A surface that mixes exposed hydrophobic side chains with arginines and a proline-rich loop poses a double problem: a binder must cover the nonpolar patches without stranding charges or backbone groups that water would otherwise satisfy. The site here was such a surface, on a DUF1488 domain-containing protein from Oxalobacteraceae.

Target sequence: MNYSSRLPHLSDDGIAFTVVVDSVARECLITLQALVTLSSFKSEDTDNDMMEIFHAYEPNINGVARRLAAAGVAGNPLVLRPETFSPPRTM

Starting design, a helical minibinder of 90 residues: SKELDEALEKLKEAIRKGDLDRMLNVLFAIAYLQQSDKNARKEAIKVLKEEKKKLKGKKSKKAKKMIDKGVEYFEGEGNLMLFLWLENNQ

The two are predicted to dock like this:
Amino acid sequence: MNYSSRLPHLSDDGIAFTVVVDSVARECLITLQALVTLSSFKSEDTDNDMMEIFHAYEPNINGVARRLAAAGVAGNPLVLRPETFSPPRTM
Amino acid sequence: SKELDEALEKLKEAIRKGDLDRMLNVLFAIAYLQQSDKNARKEAIKVLKEEKKKLKGKKSKKAKKMIDKGVEYFEGEGNLMLFLWLENNQ
Repeated sequence: MNYSSRLPHLSDDGIAFTVVVDSVARECLITLQALVTLSSFKSEDTDNDMMEIFHAYEPNINGVARRLAAAGVAGNPLVLRPETFSPPRTM
Repeated sequence: SKELDEALEKLKEAIRKGDLDRMLNVLFAIAYLQQSDKNARKEAIKVLKEEKKKLKGKKSKKAKKMIDKGVEYFEGEGNLMLFLWLENNQ
């Protein structure tokens, strides 16, 4: 049991966070590249603070993670990659 | 892939039941599968269009709108549409 697992925190691979679906906690990770992808949707200057980007989009990130978990997507942690937010071109 | 086939069947079932929340969940799962299954995009569009034709009546309006947004997403280049649409429909 780790209280810090309930609060978003920066790691080497991205920002770790937790969502709850059907009373089951799901450990999640949003990669740094996925956060960069999200920041590209803003017209304002980005200071490259990954936690600021996460907080700006936190409801959307949580919503996507919860829907993937509810749909039965496998993985521990559930990893949100750039492809989650931007489709591959033809492949 | 087996995962895509299962997701497509779940999508069909959710559409037929008018279960908008489950439709969204499965649409995001299929979008996620694009990273590992090159057929996900084309099969999703096919299923969405086919199931839309089967929907009848005024009660299907919200499901048809969600199908249209799903098709728009899978036919377009931007995941942002589905991501933002999710937030606007909560």

All structures and binding effects described here were predicted by computation, and none was measured. Each mutant was built from the best design so far, called the reference, and compared with it. Substitutions were always in the binder, and the contact partners named for them belonged to the target.

The first mutant combined Q35A and S36N in helix 2 with the loop substitutions G78A and M81S. Q35 had rested against target E83 and G78 had grazed P87, while the others had no lasting partner. For predicted binding, the set was beneficial, and it became the reference. S81 hydrogen-bonded to the backbone of target F85, binder Y32 bonded to the backbone of target V79, and binder Y73 met target P88. A small hydroxyl group probably suited the exposed backbone, though serine was not tested alone.

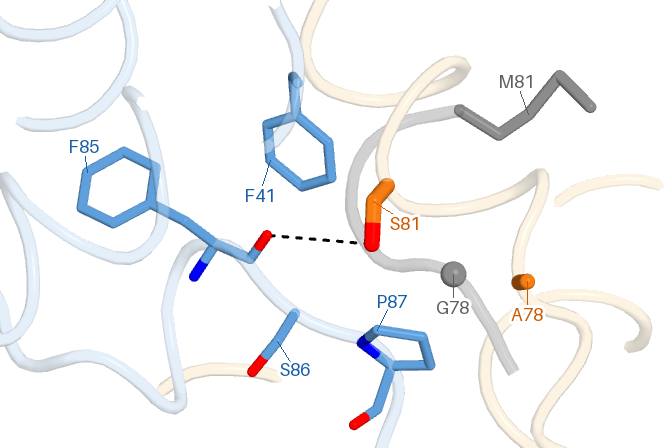
M81S and G78A near target F41, F85, S86 and P87, with old side chains gray, new ones orange and target residues blue. Each close-up shows one of several predicted models, with close polar atoms joined by dashes; the discussion ignores those that don't recur across predictions.

Next came R41H, Y73L, F74W and A78V. R41 in helix 3 and Y73 in helix 4 had hydrogen-bonded to the target backbone at R89 and S86, respectively. Y73 also lay against P88, which F74 brushed, and A78 grazed P87. Predicted affinity was greatly reduced, and no reliable complex emerged. Shorter histidine and hydroxyl-free leucine plausibly could not keep the backbone bonds.

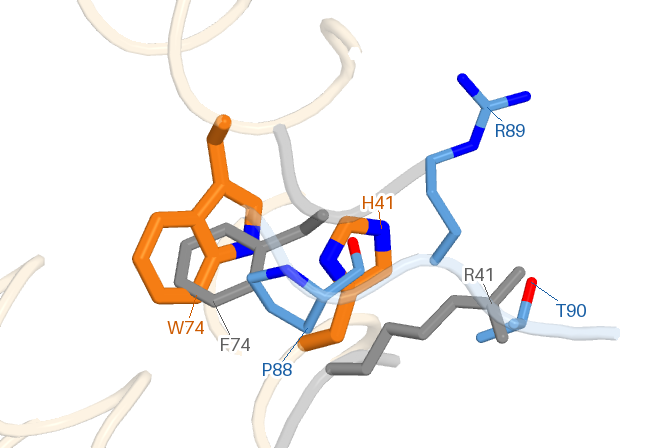
R41H and F74W beside target P88, R89 and T90.

Another mutant carried L24D, R41V, F74R and E77M. L24 in helix 2 had leaned on target R67, R41 had bonded to R89, F74 had skimmed P88, and E77 had no regular partner. This binder was predicted to grip far less firmly and could not be placed with confidence. Aspartate might seem a match for arginine, but leucine may have served by covering its hydrocarbon stem. Valine, for its part, offered no side-chain hydrogen bond.

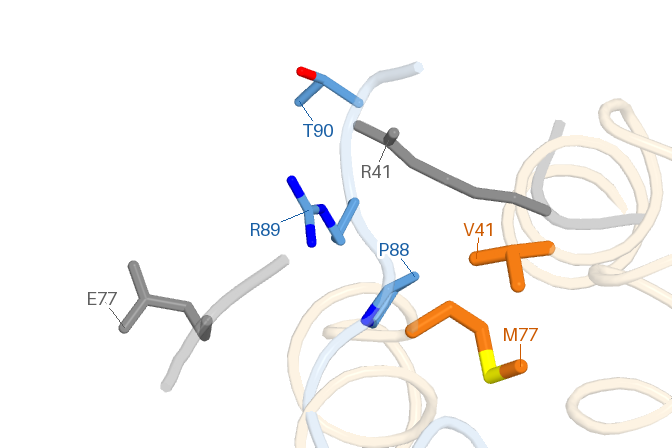
R41V and E77M laid onto the reference pose, near target P88, R89 and T90.

A78G restored the original loop glycine where alanine had lightly touched target P87. The computed verdict was an impaired binder. Glycine kept that touch, but binder Y32 lost its bond to target V79. Alanine therefore seemed to help indirectly, perhaps by limiting the flexibility of the loop.

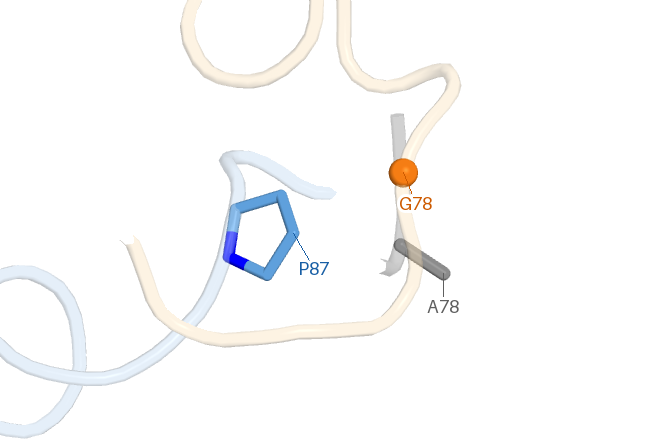
A78G beside target P87.

L24D, R41L, G76R and S81L were then combined. L24 had covered target R67, G76 had brushed P88, and R41 and S81 had bonded to the backbone at R89 and F85. For modelled binding, the combination was highly detrimental. It gave no trustworthy structure, although placing leucines at those hydrogen-bonding positions was a likely cost.

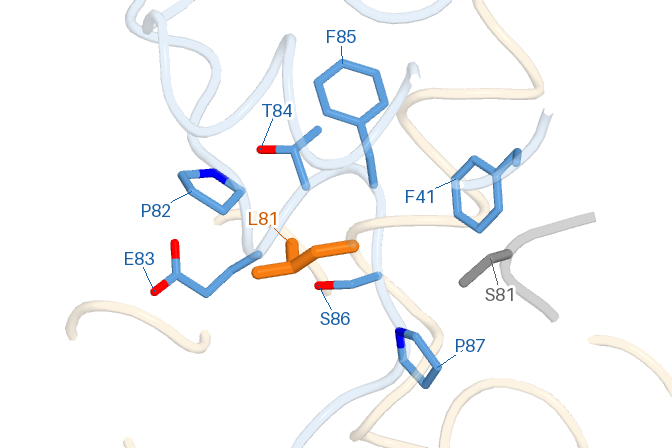
S81L laid onto the reference pose, near target F41 and the stretch from P82 to P87.

The next mutant joined L24F, V26A and A29R in helix 2 with L84H in helix 5. L24 had lain on target R67, V26 had grazed A71, A29 had grazed L68, A71 and V73, and L84 had no stable contact. Expected affinity fell sharply, and the binding geometry was uncertain. A long, charged arginine beside that nonpolar patch was one possible cause.

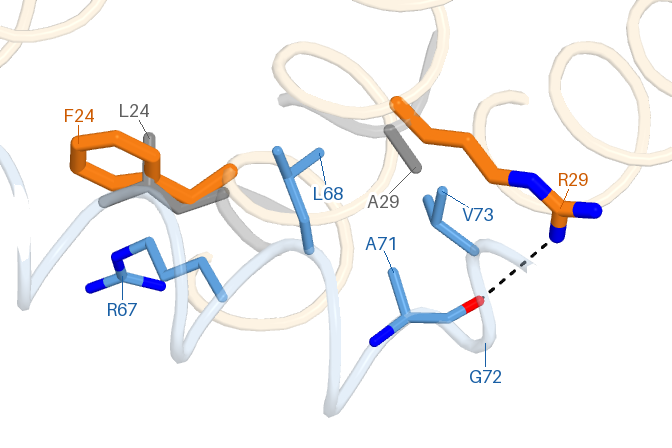
A29R and L24F near target R67, L68, A71 and V73.

D21L, A35G, E77D and N88M followed. D21 in helix 2 had formed a salt bridge with target R67, A35 had rested on E83, N88 had skimmed N60, and E77 had no steady partner. The predicted grip was much weaker, with no dependable placement. Losing the charge pair may have mattered, as may putting flexible glycine in a helix.

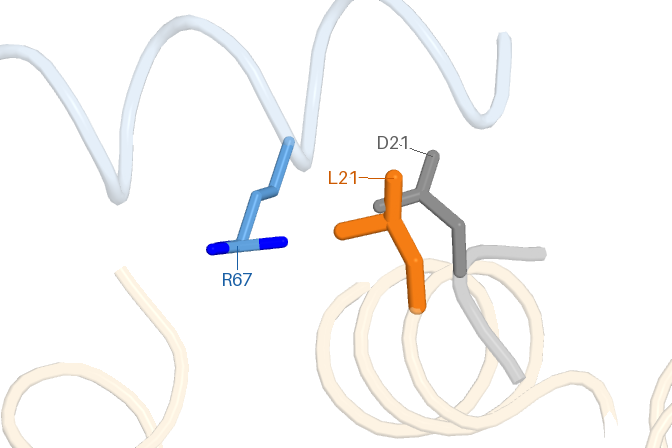
D21L beside target R67.

Y32E replaced a helix 2 tyrosine that had nestled against target L68, V73 and L78 while hydrogen-bonding to R81 and the V79 backbone. The predicted verdict was a severely impaired binder, without a credible complex. Glutamate could in principle pair with R81, but that apparently could not replace a ring that covered hydrophobic surface and also positioned a hydrogen-bond donor.

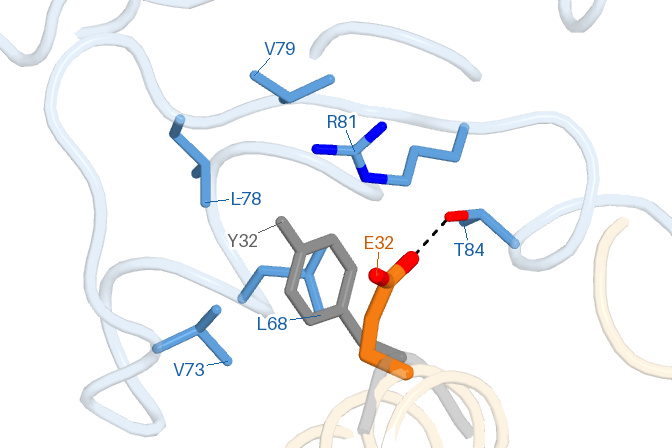
Y32E among target L68, V73, L78, V79 and R81.

E72K reversed a charge in helix 4, at a position without sustained target contact. For predicted binding, it was about neutral and was not kept. Binder L86 gained packing against target G63 and V64, but K72 found no partner, which probably explained why its charge mattered little.

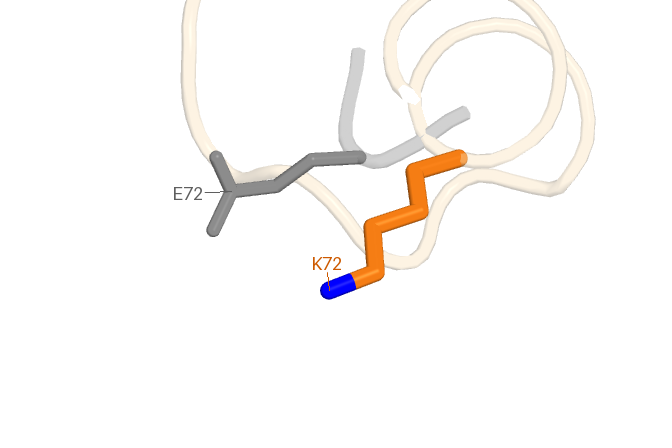
E72K, with no target residue close enough to be drawn.

N25Y changed a helix 2 asparagine that had hydrogen-bonded to target R67 and lain against it. Computed affinity dropped steeply, and no convincing arrangement remained. The position appeared to need a compact polar group, since tyrosine would carry its hydroxyl much farther out on a bulky ring.

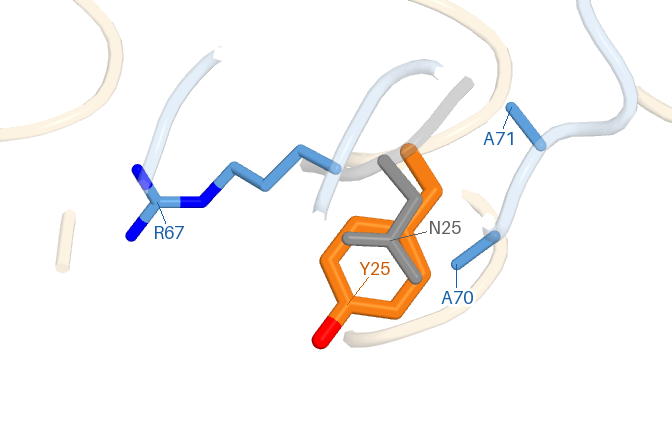
N25Y near target R67, A70 and A71.

F28H was paired with L84Q. F28 in helix 2 had pressed against target R67, whereas L84 had no persistent partner. This mutant was predicted to grip far more firmly and became the reference. H28 stayed on R67, and Q84 lightly reached target F41 and N60. Binder N25, A78 and F83 gained packing on target A71, P88 and G63, respectively. More polar side chains may have suited the neighboring arginine and asparagine and let the binder settle closer, but neither substitution could be credited separately.

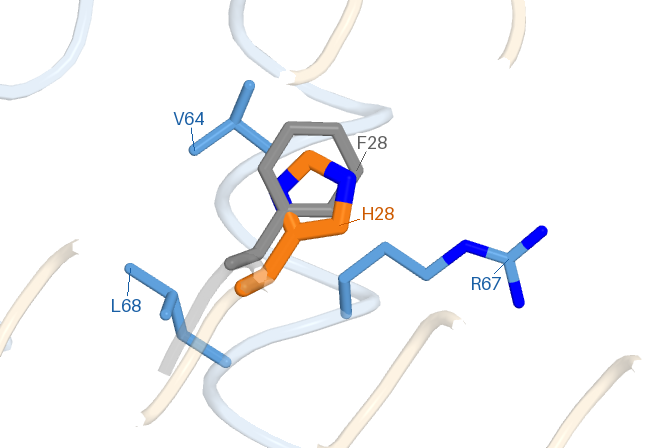
F28H beside target V64, R67 and L68.

S81W and E87Y altered a serine that now rested on target F85 and a helix 5 glutamate that formed a salt bridge with R67. The modelled verdict was a much poorer binder. W81 reached target L38, F41, Y57, N60 and F85, but Y87 only grazed R67 and the binder shifted. Binder K10 and Y32 lost their bonds to the target backbone at A71 and V79. The added hydrophobic contact seemingly came at the expense of the fit elsewhere.

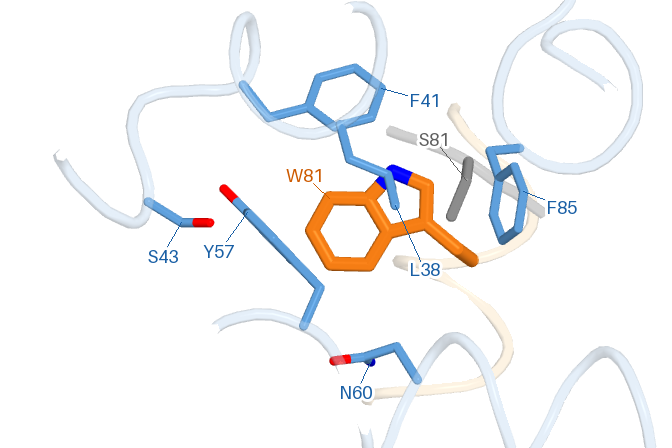
S81W near target L38, F41, Y57, N60 and F85, with the old binder laid onto the new pose.

E75K reversed another helix 4 charge, again where the glutamate had no steady partner. For computed binding, it was beneficial, and this mutant became the reference. K75 merely brushed target M91, too little to explain the gain. A positive charge may have complemented the nearby end of the target chain.

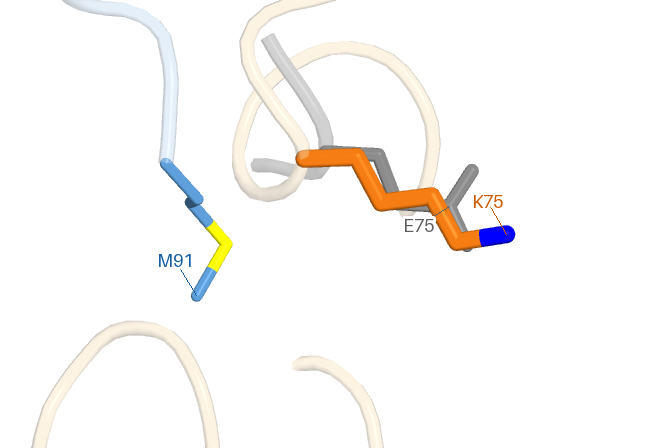
E75K beside target M91.

N25W, A29W, Y73L and L80I came together. N25 had bonded to target R67 and rested on A71, and Y73 had covered P88. A29 had skimmed L68, A71 and V73, and L80 had skimmed S86 through P88. Predicted affinity was far lower, and the complex was poorly defined. The tryptophans probably crowded the helix 2 face, consistent with the result for N25Y.

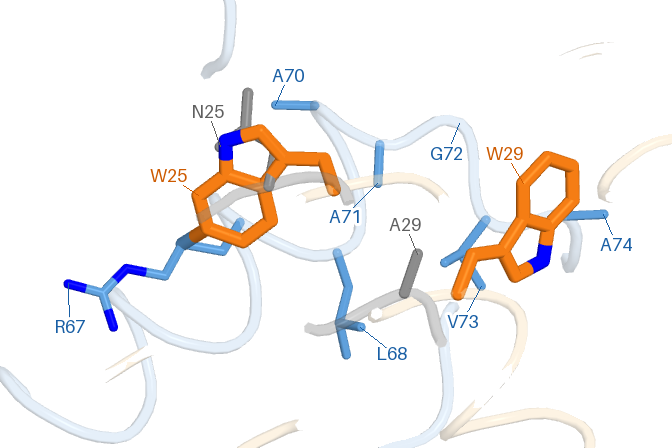
N25W and A29W near target R67, L68, A70, A71 and V73.

R41V was next paired with F83V. R41 had bonded to the target R89 backbone and lain along M91, while F83 in helix 5 had covered N60, G63 and V64. The expected grip was much looser. V41 touched P88 instead, V83 no longer reached G63, and binder A78 lost its packing on target P88. Both valines seemed too short for the roles they inherited.

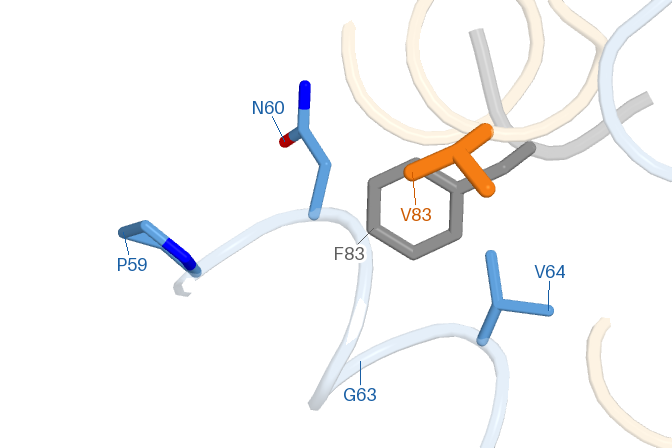
F83V against target P59, N60, G63 and V64.

A78W and F83L changed the alanine lying on target P88 and the same phenylalanine over N60, G63 and V64. The computed verdict was a strongly impaired binder. It sat differently, with W78 only grazing P87, L83 missing G63, and binder Y32 losing its bond to target R81. Excess bulk in the loop, loss of the ring, or both could have been responsible.

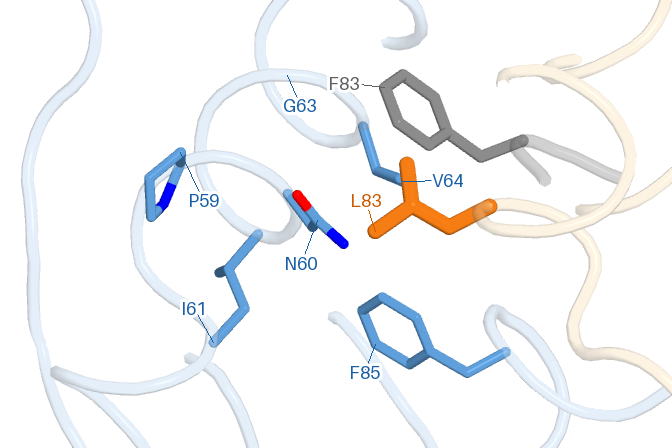
F83L near target N60, G63, V64 and F85.

K42Q and E87Q neutralized a helix 3 lysine that had brushed target M91 and the glutamate paired with R67. For predicted binding, the pair was roughly neutral, and the reference stayed. Q42 settled against M91, while Q87 lost steady contact. That salt bridge was apparently dispensable, unless the new packing offset its loss.

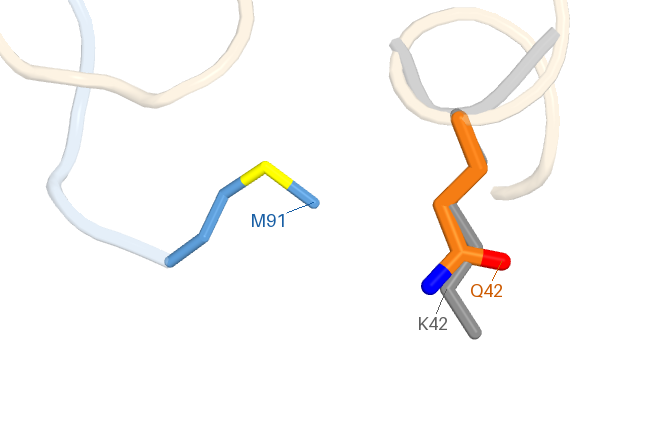
K42Q beside target M91.

Another mutant combined A35N, K75M, G76E and A78L. A35, K75 and G76 had lightly touched target E83, M91 and P88, respectively, and A78 had sat against P88. Modelled affinity was greatly reduced, with no secure placement. Larger loop residues may have crowded the target prolines, and the favorable lysine was also gone.

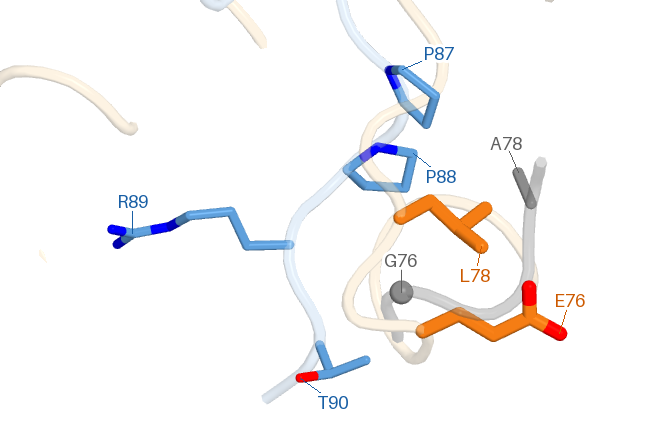
A78L and G76E laid onto the reference pose, near target P87, P88, R89 and T90.

F83L was also made alone, replacing the ring over target N60, G63 and V64. This binder was predicted to hold far less firmly. Leucine kept N60 and V64 but missed G63, and binder A78 lost its packing on target P88, although helix 2 gained some contacts. Glycine leaves a shallow hollow on a helix, which a flat ring probably filled better than branched leucine or valine.

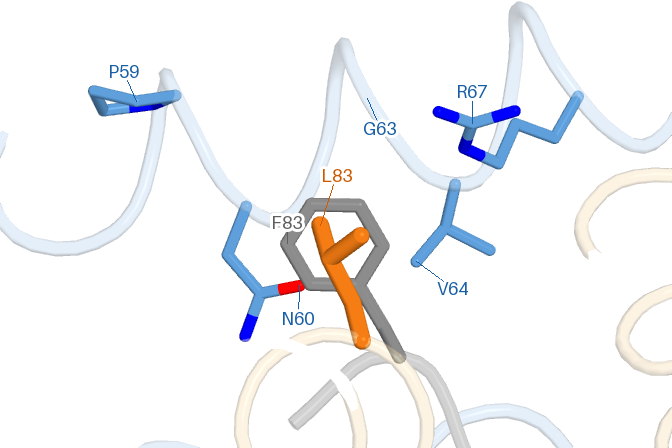
F83L near target P59, N60, G63, V64 and R67.

The best design overall was the reference established by E75K, carrying F28H, Q35A, S36N, E75K, G78A, M81S and L84Q. It was predicted to bind far better than the start, and its interface was modelled with confidence.

Final sequence: SKELDEALEKLKEAIRKGDLDRMLNVLHAIAYLQANDKNARKEAIKVLKEEKKKLKGKKSKKAKKMIDKGVEYFKGEANLSLFQWLENNQ

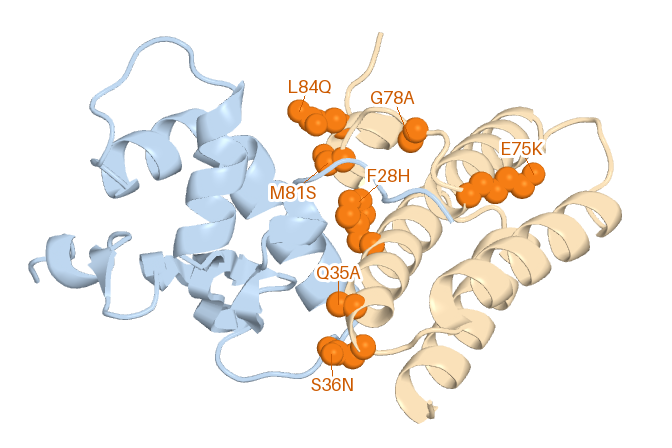
The whole final complex, with the target pale blue, the binder pale orange and side chains that differ from the start as orange spheres.

For this target, the predictions favored a binder that surrounded target R67 with an acid at position 21, a leucine at 24, a compact hydrogen-bonding residue at 25 and a histidine at 28, the last introduced together with glutamine at 84. They favored tyrosine at 32, covering target L68 and V73 while bonding to V79 and R81, and phenylalanine at 83 over target G63. Along the proline-rich end of the target, they preferred binder R41 for its backbone bond, Y73 for packing, lysine at 75, and small residues at 78 and 81, with alanine better than glycine at 78.

Single substitutions supported the choices at 25, 32, 75, 78 and 83, while the rest depended on contacts and combined changes. The predictions argued against adding bulk at 25 or removing the rings at 32 and 83 and, less directly, against enlarging 29, 78 or 81 or trading backbone hydrogen bonds for extra hydrophobic contact.